User: The target is bacterial 2-dehydropantoate 2-reductase: MAWRKLLQNAVAGLMVLTGRRAGMFAREDITALGLAYLRECLQVARAEGAALSENVPEEIIAGFHRAPADLSTSILIDRLNGRPLEWDIRNGVVQRRGRQHGIPTPLSDIIVPLLAAASDGPG

The starting minibinder is: SLTPAERRQQMKISYQIYMFELDEVEEIEKAAGGNPTQDDREEIADSKADMQRAADYYMELYKQSQ

Structure prediction before any mutation:
Amino acid sequence: MAWRKLLQNAVAGLMVLTGRRAGMFAREDITALGLAYLRECLQVARAEGAALSENVPEEIIAGFHRAPADLSTSILIDRLNGRPLEWDIRNGVVQRRGRQHGIPTPLSDIIVPLLAAASDGPG
Amino acid sequence: SLTPAERRQQMKISYQIYMFELDEVEEIEKAAGGNPTQDDREEIADSKADMQRAADYYMELYKQSQ
Repeated sequence: MAWRKLLQNAVAGLMVLTGRRAGMFAREDITALGLAYLRECLQVARAEGAALSENVPEEIIAGFHRAPADLSTSILIDRLNGRPLEWDIRNGVVQRRGRQHGIPTPLSDIIVPLLAAASDGPG
Repeated sequence: SLTPAERRQQMKISYQIYMFELDEVEEIEKAAGGNPTQDDREEIADSKADMQRAADYYMELYKQSQ
């Protein structure tokens, strides 16, 4: 499993929840939230055997800082292929595997249900 | 079907996704210093697959604009 890319896609879920693009990461509070969430995800990934360095969260956020402010997620390509929002195979995996390893995932406990509700549609 | 403005926006998004994934590949290769692990190779392959999907969609939209 490509755990670094899974982490990148998981934190991109913040753009889905806010309706914002990569430029949202210019906000210091969003960067702090993204780093905290990525560190939580990294802990789970390492328990699963991923050989990711401690710097991966900072590297991922730096990538969004380098990106154009209007960069959106790859959700457009997934939607065009008829795929649902992939929160369950990204954000949900982190939450479930954390539970299996006895690792607390308090941010995932918030983010996963929000993404699931967003996926259900308006209303 | 997409309006011309919607098509242009999706072509821009596809190009941006392509460039973002290319940057990720380059950052992984830089960190590996010419000695990528198996995990590095899987990450690169996954990013390159996304680059190909973005390029294919961009070209599909370009052909529709002709």

Reply: All structures and outcomes here come from computed predictions, not measurements.

User: Binder Gln16 hydrogen-bonds to target Asp70 and rests against Leu71. Does p.Gln16Lys bind more poorly than the starting sequence, as my colleague thinks?

Reply: Yes, predicted binding is weaker. The mutant cannot be placed reliably on the target, so lysine probably fits this spot less well than glutamine, despite the nearby negative charge.

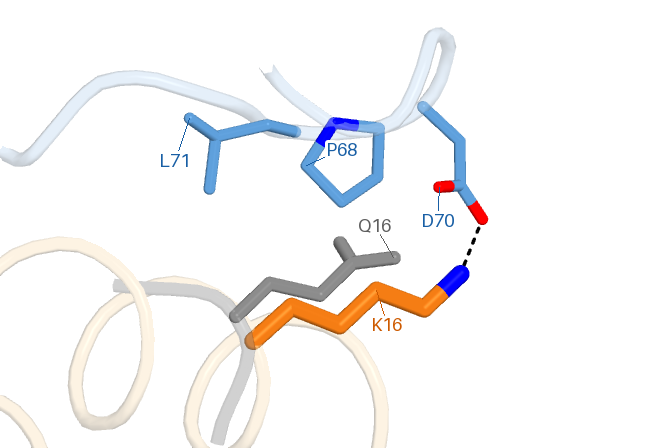
The p.Gln16Lys site, with the old side chain gray, the new one orange, and target Pro68, Asp70 and Leu71 blue. The close-ups each come from a single predicted structure, whose polar contacts are dashed; the text counts only contacts that most of the models share.

User: Binder Asp39 hydrogen-bonds to the backbone of target Ala51. Is p.Asp39Leu deleterious to binding?

Reply: Yes, it is predicted to be deleterious. No dependable arrangement emerges, perhaps because a greasy side chain is poorly suited to polar backbone groups.

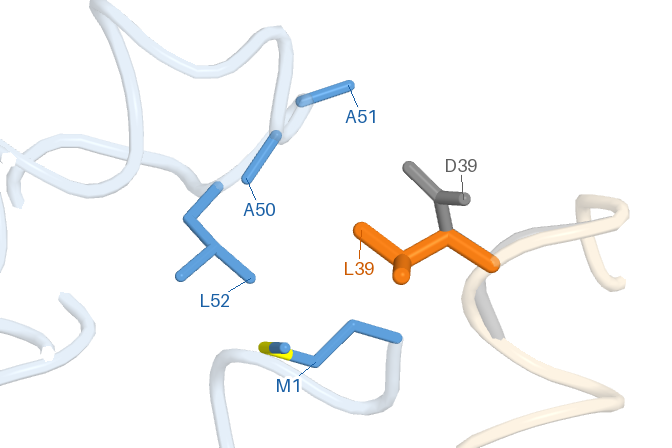
The p.Asp39Leu site beside target Met1, Ala50, Ala51 and Leu52.

User: Binder Ile28 lies against target Arg4. How does p.Ile28Tyr alter recognition?

Reply: Predicted recognition is essentially unchanged, and the edit is not kept. Tyrosine also leans on target Arg4, suggesting that the larger ring fits but adds little.

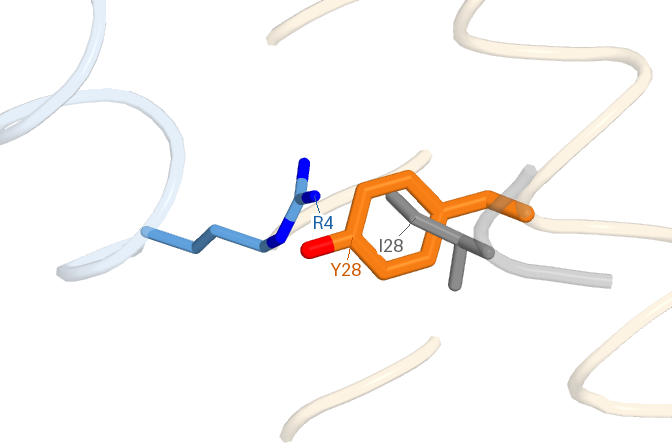
The p.Ile28Tyr site beside target Arg4.

User: Binder Glu43 touches target Ala2 and Arg4 and hydrogen-bonds to the backbone of Trp3, Arg4 and Lys5. Binder Asp46 touches target Ala2 and Lys5. How should p.Glu43Gln+p.Asp46Gln rank?

Reply: About level in predicted binding, so the parent sequence, meaning the best so far, stays. Both glutamines touch target Lys5, and binder Gln43 keeps the bond to its backbone. Neither negative charge seems essential.

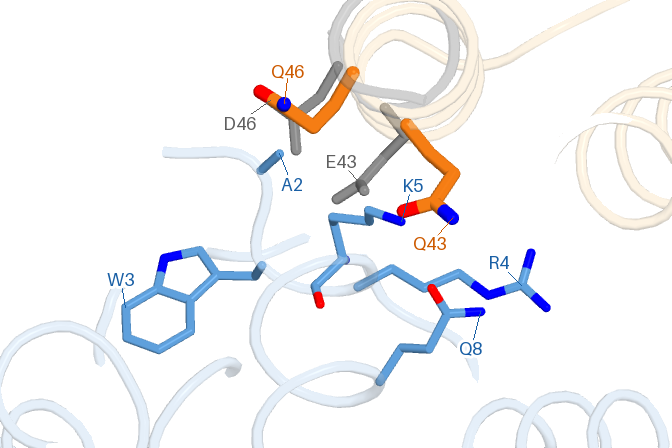
The p.Glu43Gln+p.Asp46Gln sites with target Ala2, Trp3, Arg4, Lys5 and Gln8.

User: Binder Asp23 forms a salt bridge with target Arg66. Predict the effect of p.Asp23Trp on complex formation.

Reply: Complex formation is predicted to be disfavoured. The mutant's placement is uncertain; the lost charge pairing, tryptophan's bulk or both may be responsible.

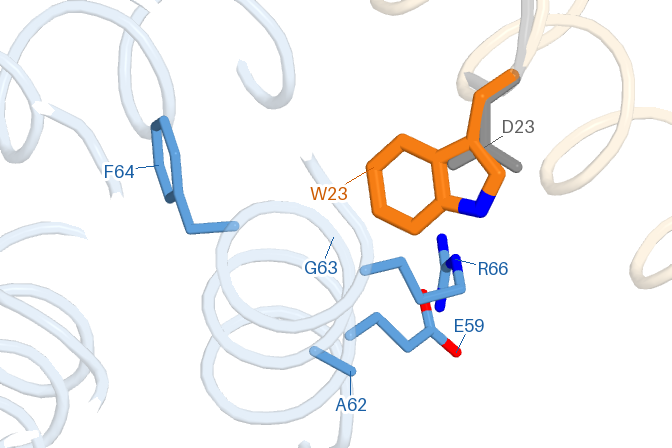
The p.Asp23Trp mutant overlaid on the parent's pose, near target Glu59, Gly63 and Arg66.

User: Binder Glu27 rests against target Arg66. Does p.Glu27Val bind more poorly than the parent sequence, as my colleague thinks?

Reply: No, it is predicted to bind more strongly and becomes the parent sequence. Valine only grazes target Arg4 and Arg66, and binder Asp39 loses its bond to target Ala51. These contacts do not explain the gain.

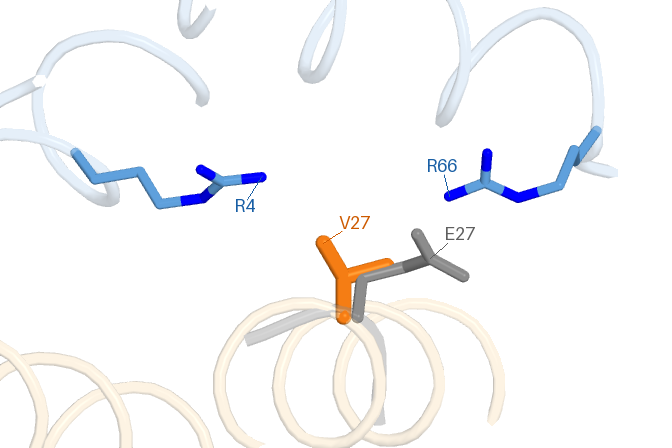
The p.Glu27Val site with target Arg4 and Arg66.

User: Binder Gln16 touches target Pro68 and Leu71 and hydrogen-bonds to Asp70. Binder Phe20 nestles among target Gln8, Phe64, Ala67 and Leu71. Is p.Gln16Leu+p.Phe20His deleterious?

Reply: Yes, severely so in the prediction, which yields no reliable complex. Leucine cannot make glutamine's hydrogen bond, and histidine brings polarity to a largely hydrophobic patch. Either could contribute.

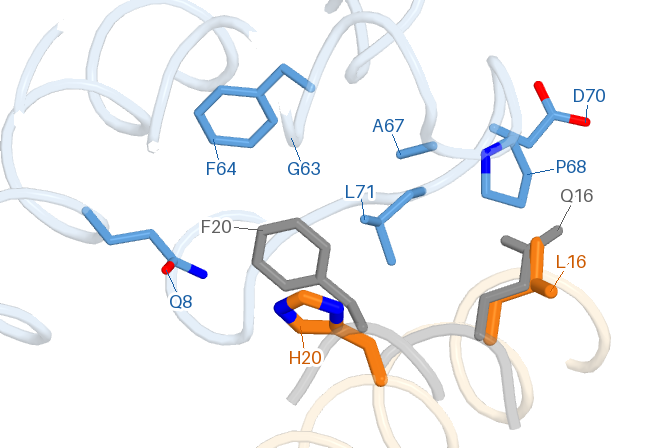
The p.Gln16Leu+p.Phe20His sites with target Gln8, Phe64, Asp70 and Leu71.

User: Binder Gln10 brushes target Leu76 and Leu80, while binder Phe20 occupies that same patch. How does p.Gln10Ile+p.Phe20Leu alter recognition?

Reply: Predicted recognition worsens sharply, and the binder has no trustworthy placement. Leucine may cover the patch less fully than an aromatic ring, although the two edits cannot be separated.

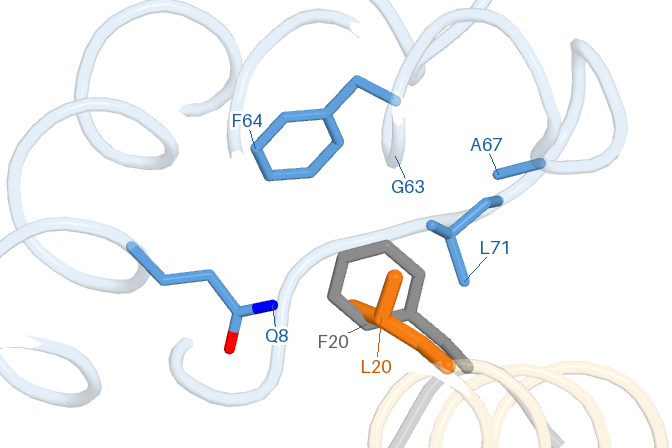
The p.Phe20Leu site with target Gln8, Phe64, Ala67 and Leu71.

User: Binder Ile13 leans on target Leu76. How should p.Ile13Asp rank against the parent sequence?

Reply: Above it in predicted binding, so the edit is carried forward. Aspartate forms a salt bridge with target Arg21 and touches Ser72, suggesting that a polar residue suits these neighbours. Elsewhere, binder Ile17 gains contact with target Ser72 and Thr73, while binder Asp23 loses its salt bridge.

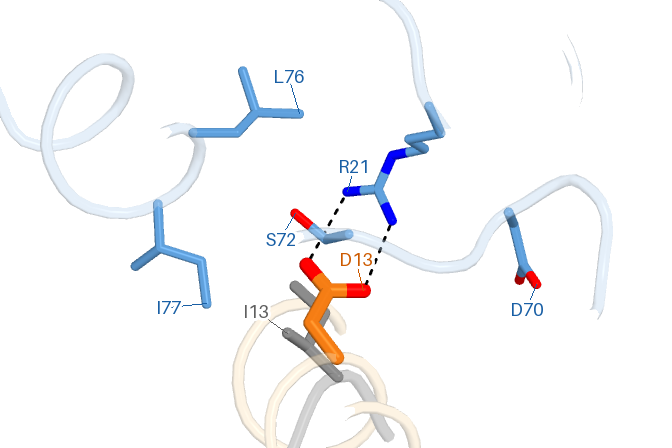
The p.Ile13Asp site with target Arg21, Ser72 and Leu76.

User: Binder Asp50 lies against target Lys5 and forms a salt bridge with it. Predict the effect of p.Asp50Leu on complex formation.

Reply: It is predicted to be disfavoured. Leucine still touches target Lys5, but the salt bridge is gone. A purely hydrophobic side chain is probably a poor neighbour for that charged group.

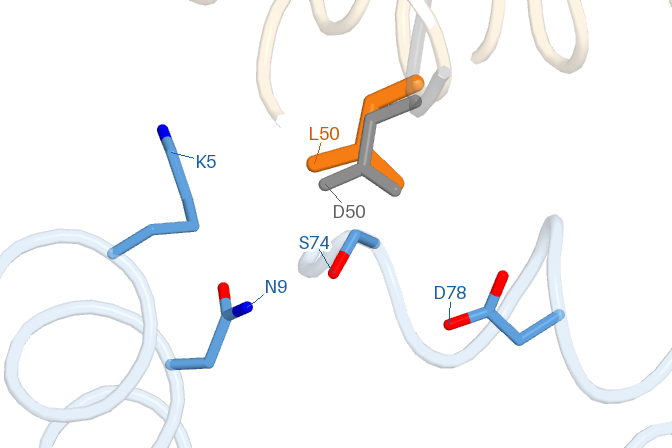
The p.Asp50Leu site with target Lys5, Asn9, Ser74 and Asp78.

User: Binder Asp13 pairs with target Arg21 and touches Ser72, and binder Asp50 pairs with target Lys5. Does p.Asp13Gln+p.Asp50Gln bind more poorly, as my colleague thinks?

Reply: No, predicted binding is comparable, and the parent sequence stays. Binder Gln13 touches target Ser72, while binder Gln50 skims target Asn9, Ser74 and Arg90. Both salt bridges vanish, but binder Glu24 and Ser47 engage target Lys5, possibly compensating. Uncharged polar residues may therefore suffice.

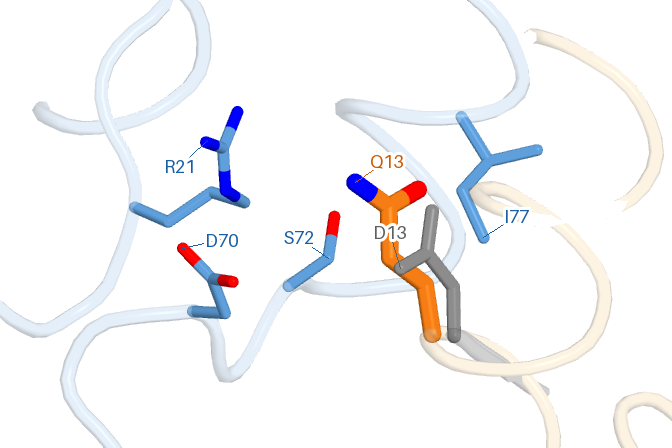
The p.Asp13Gln site with target Arg21, Asp70, Ser72 and Ile77.

User: Binder Phe20 now sits against target Gln8, Ala67 and Leu71. Is p.Phe20Gly deleterious?

Reply: Yes, predicted binding is far weaker. Glycine makes no lasting contact, and binder Gln16 loses its hydrogen bond to target Asp70. This single edit suggests that the ring anchors the interface, though glycine may also loosen the helix.

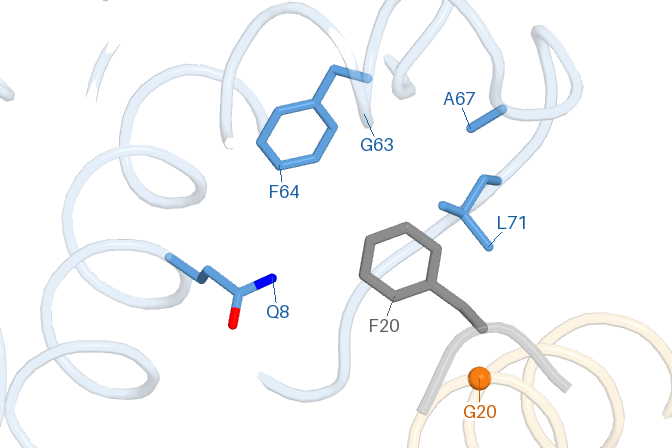
The p.Phe20Gly site with target Gln8, Phe64, Ala67 and Leu71.

User: Binder Glu24 forms a salt bridge with target Arg4. How does p.Glu24Asn alter recognition?

Reply: Predicted recognition is about the same, so the edit is not kept. Asparagine hydrogen-bonds to target Gln8, and binder Phe20 gains contact with target Gly63 and Phe64, plausibly offsetting the lost salt bridge.

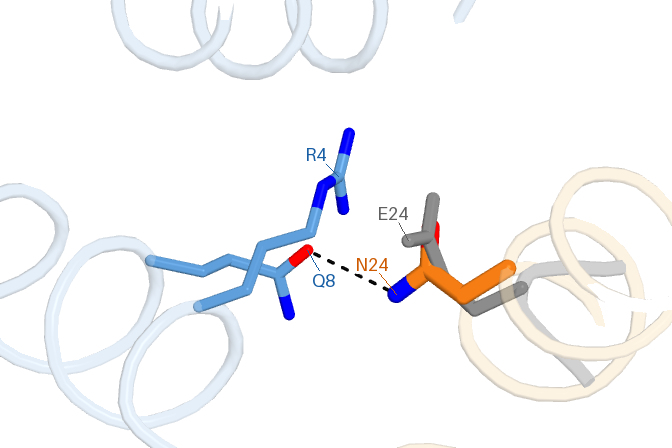
The p.Glu24Asn site with target Arg4 and Gln8.

User: How should p.Glu24Thr, which replaces the same partner of target Arg4, rank against the parent sequence?

Reply: Above it in predicted binding, making this the new parent sequence. Threonine and binder Glu21 both hydrogen-bond to target Gln8, and binder Phe20 again reaches target Gly63 and Phe64. Asparagine achieves much of this too, so threonine's compact, branched shape may make the difference.

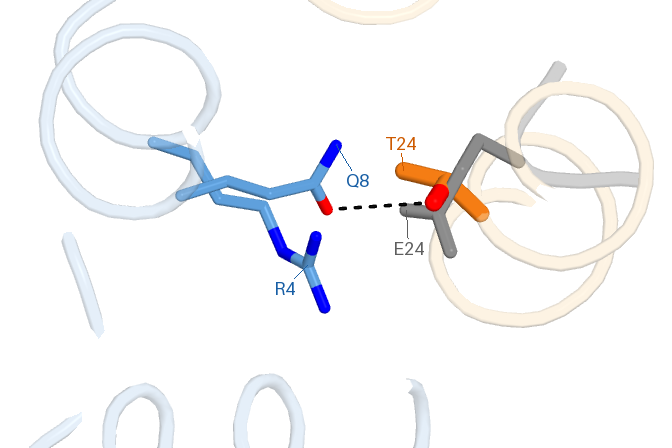
The p.Glu24Thr site with target Arg4 and Gln8.

User: Binder Gln9 only brushes target Arg21. Predict the effect of p.Gln9Arg on complex formation.

Reply: It is predicted to be largely unaffected, and the edit is not kept. Arginine likewise just reaches target Arg21, probably too loosely for the like charges to matter.

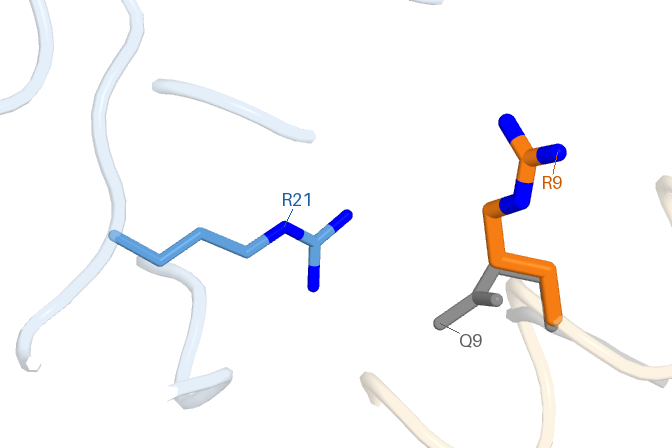
The p.Gln9Arg site beside target Arg21.

User: Binder Glu43 still touches target Ala2 and Arg4 and bonds to the backbone from Trp3 to Lys5. Binder Arg53 has no lasting target contact. Does p.Glu43Ser+p.Arg53Glu bind more poorly, as my colleague thinks?

Reply: No, it is predicted to bind far more strongly, and both edits are kept. Serine touches target Arg4 and Lys5 and bonds to the latter's backbone, while glutamate grazes target Asn81. Binder Val27 gains contact with target Glu59, and binder Asp39 with target Ala2. The smaller serine may allow a closer fit, and the charge reversal may suit the target's basic residues, but neither edit can be credited alone.

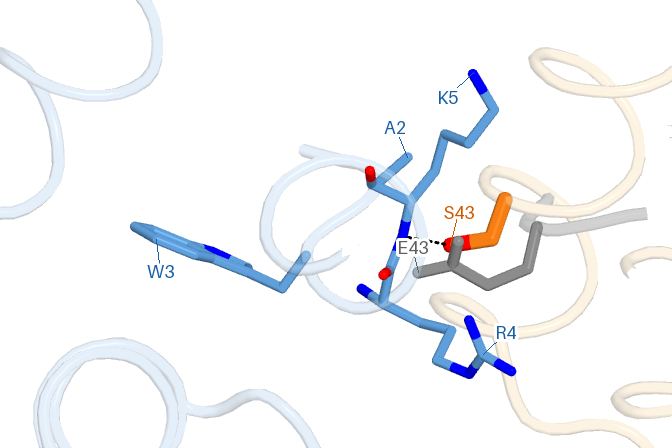
The p.Glu43Ser site with target Ala2, Trp3, Arg4 and Lys5.

User: Binder Gln10 skims target Leu76 and Arg79, and binder Asp50 forms a salt bridge with target Lys5. Is p.Gln10Met+p.Asp50Tyr deleterious?

Reply: Yes, it is predicted to be highly deleterious, with no dependable binding geometry. Replacing the charge partner of target Lys5 with a bulky ring is a plausible cause, but methionine may contribute.

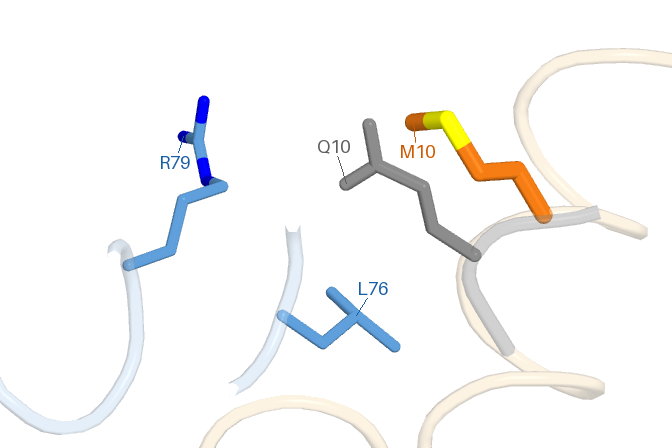
The p.Gln10Met site, with the mutant overlaid on the parent's pose, near target Leu76 and Arg79.

User: Which design ranks best overall?

Reply: The one carrying p.Ile13Asp+p.Glu24Thr+p.Glu27Val+p.Glu43Ser+p.Arg53Glu. Its interface is confidently modelled, and its predicted binding is far better than the starting sequence's: SLTPAERRQQMKDSYQIYMFELDTVEVIEKAAGGNPTQDDRESIADSKADMQEAADYYMELYKQSQ

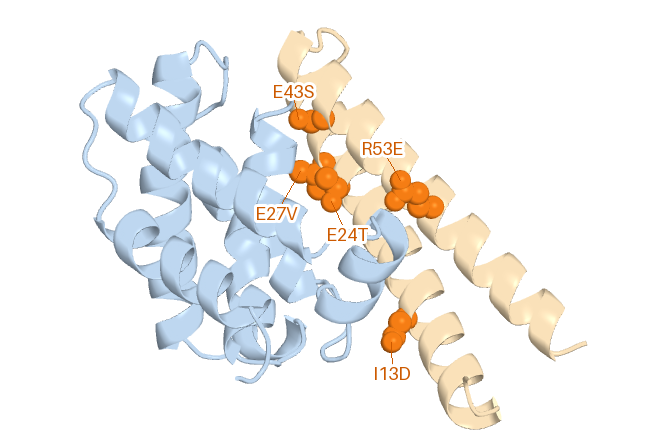
The final complex, with the target pale blue, the binder pale orange and side chains that differ from the start as orange spheres.

User: What does this target want from a binder?

Reply: On the binder's first helix, the predictions favour Phe20 against the target's Phe64, Ala67 and Leu71 patch, flanked by polar partners: binder Gln16 for target Asp70, binder Asp23 for target Arg66, and binder Thr24 for target Gln8. They also favour valine at binder position 27 and a polar residue such as aspartate at 13, near target Arg21.

On the second helix, they favour polar side chains at binder positions 39, 43 and 50, facing the start of the target chain, with Ser43 and Glu53 best adopted together.

They argue against removing the binder's Phe20 ring, placing lysine at 16, or putting large hydrophobic residues at 23, 39 or 50.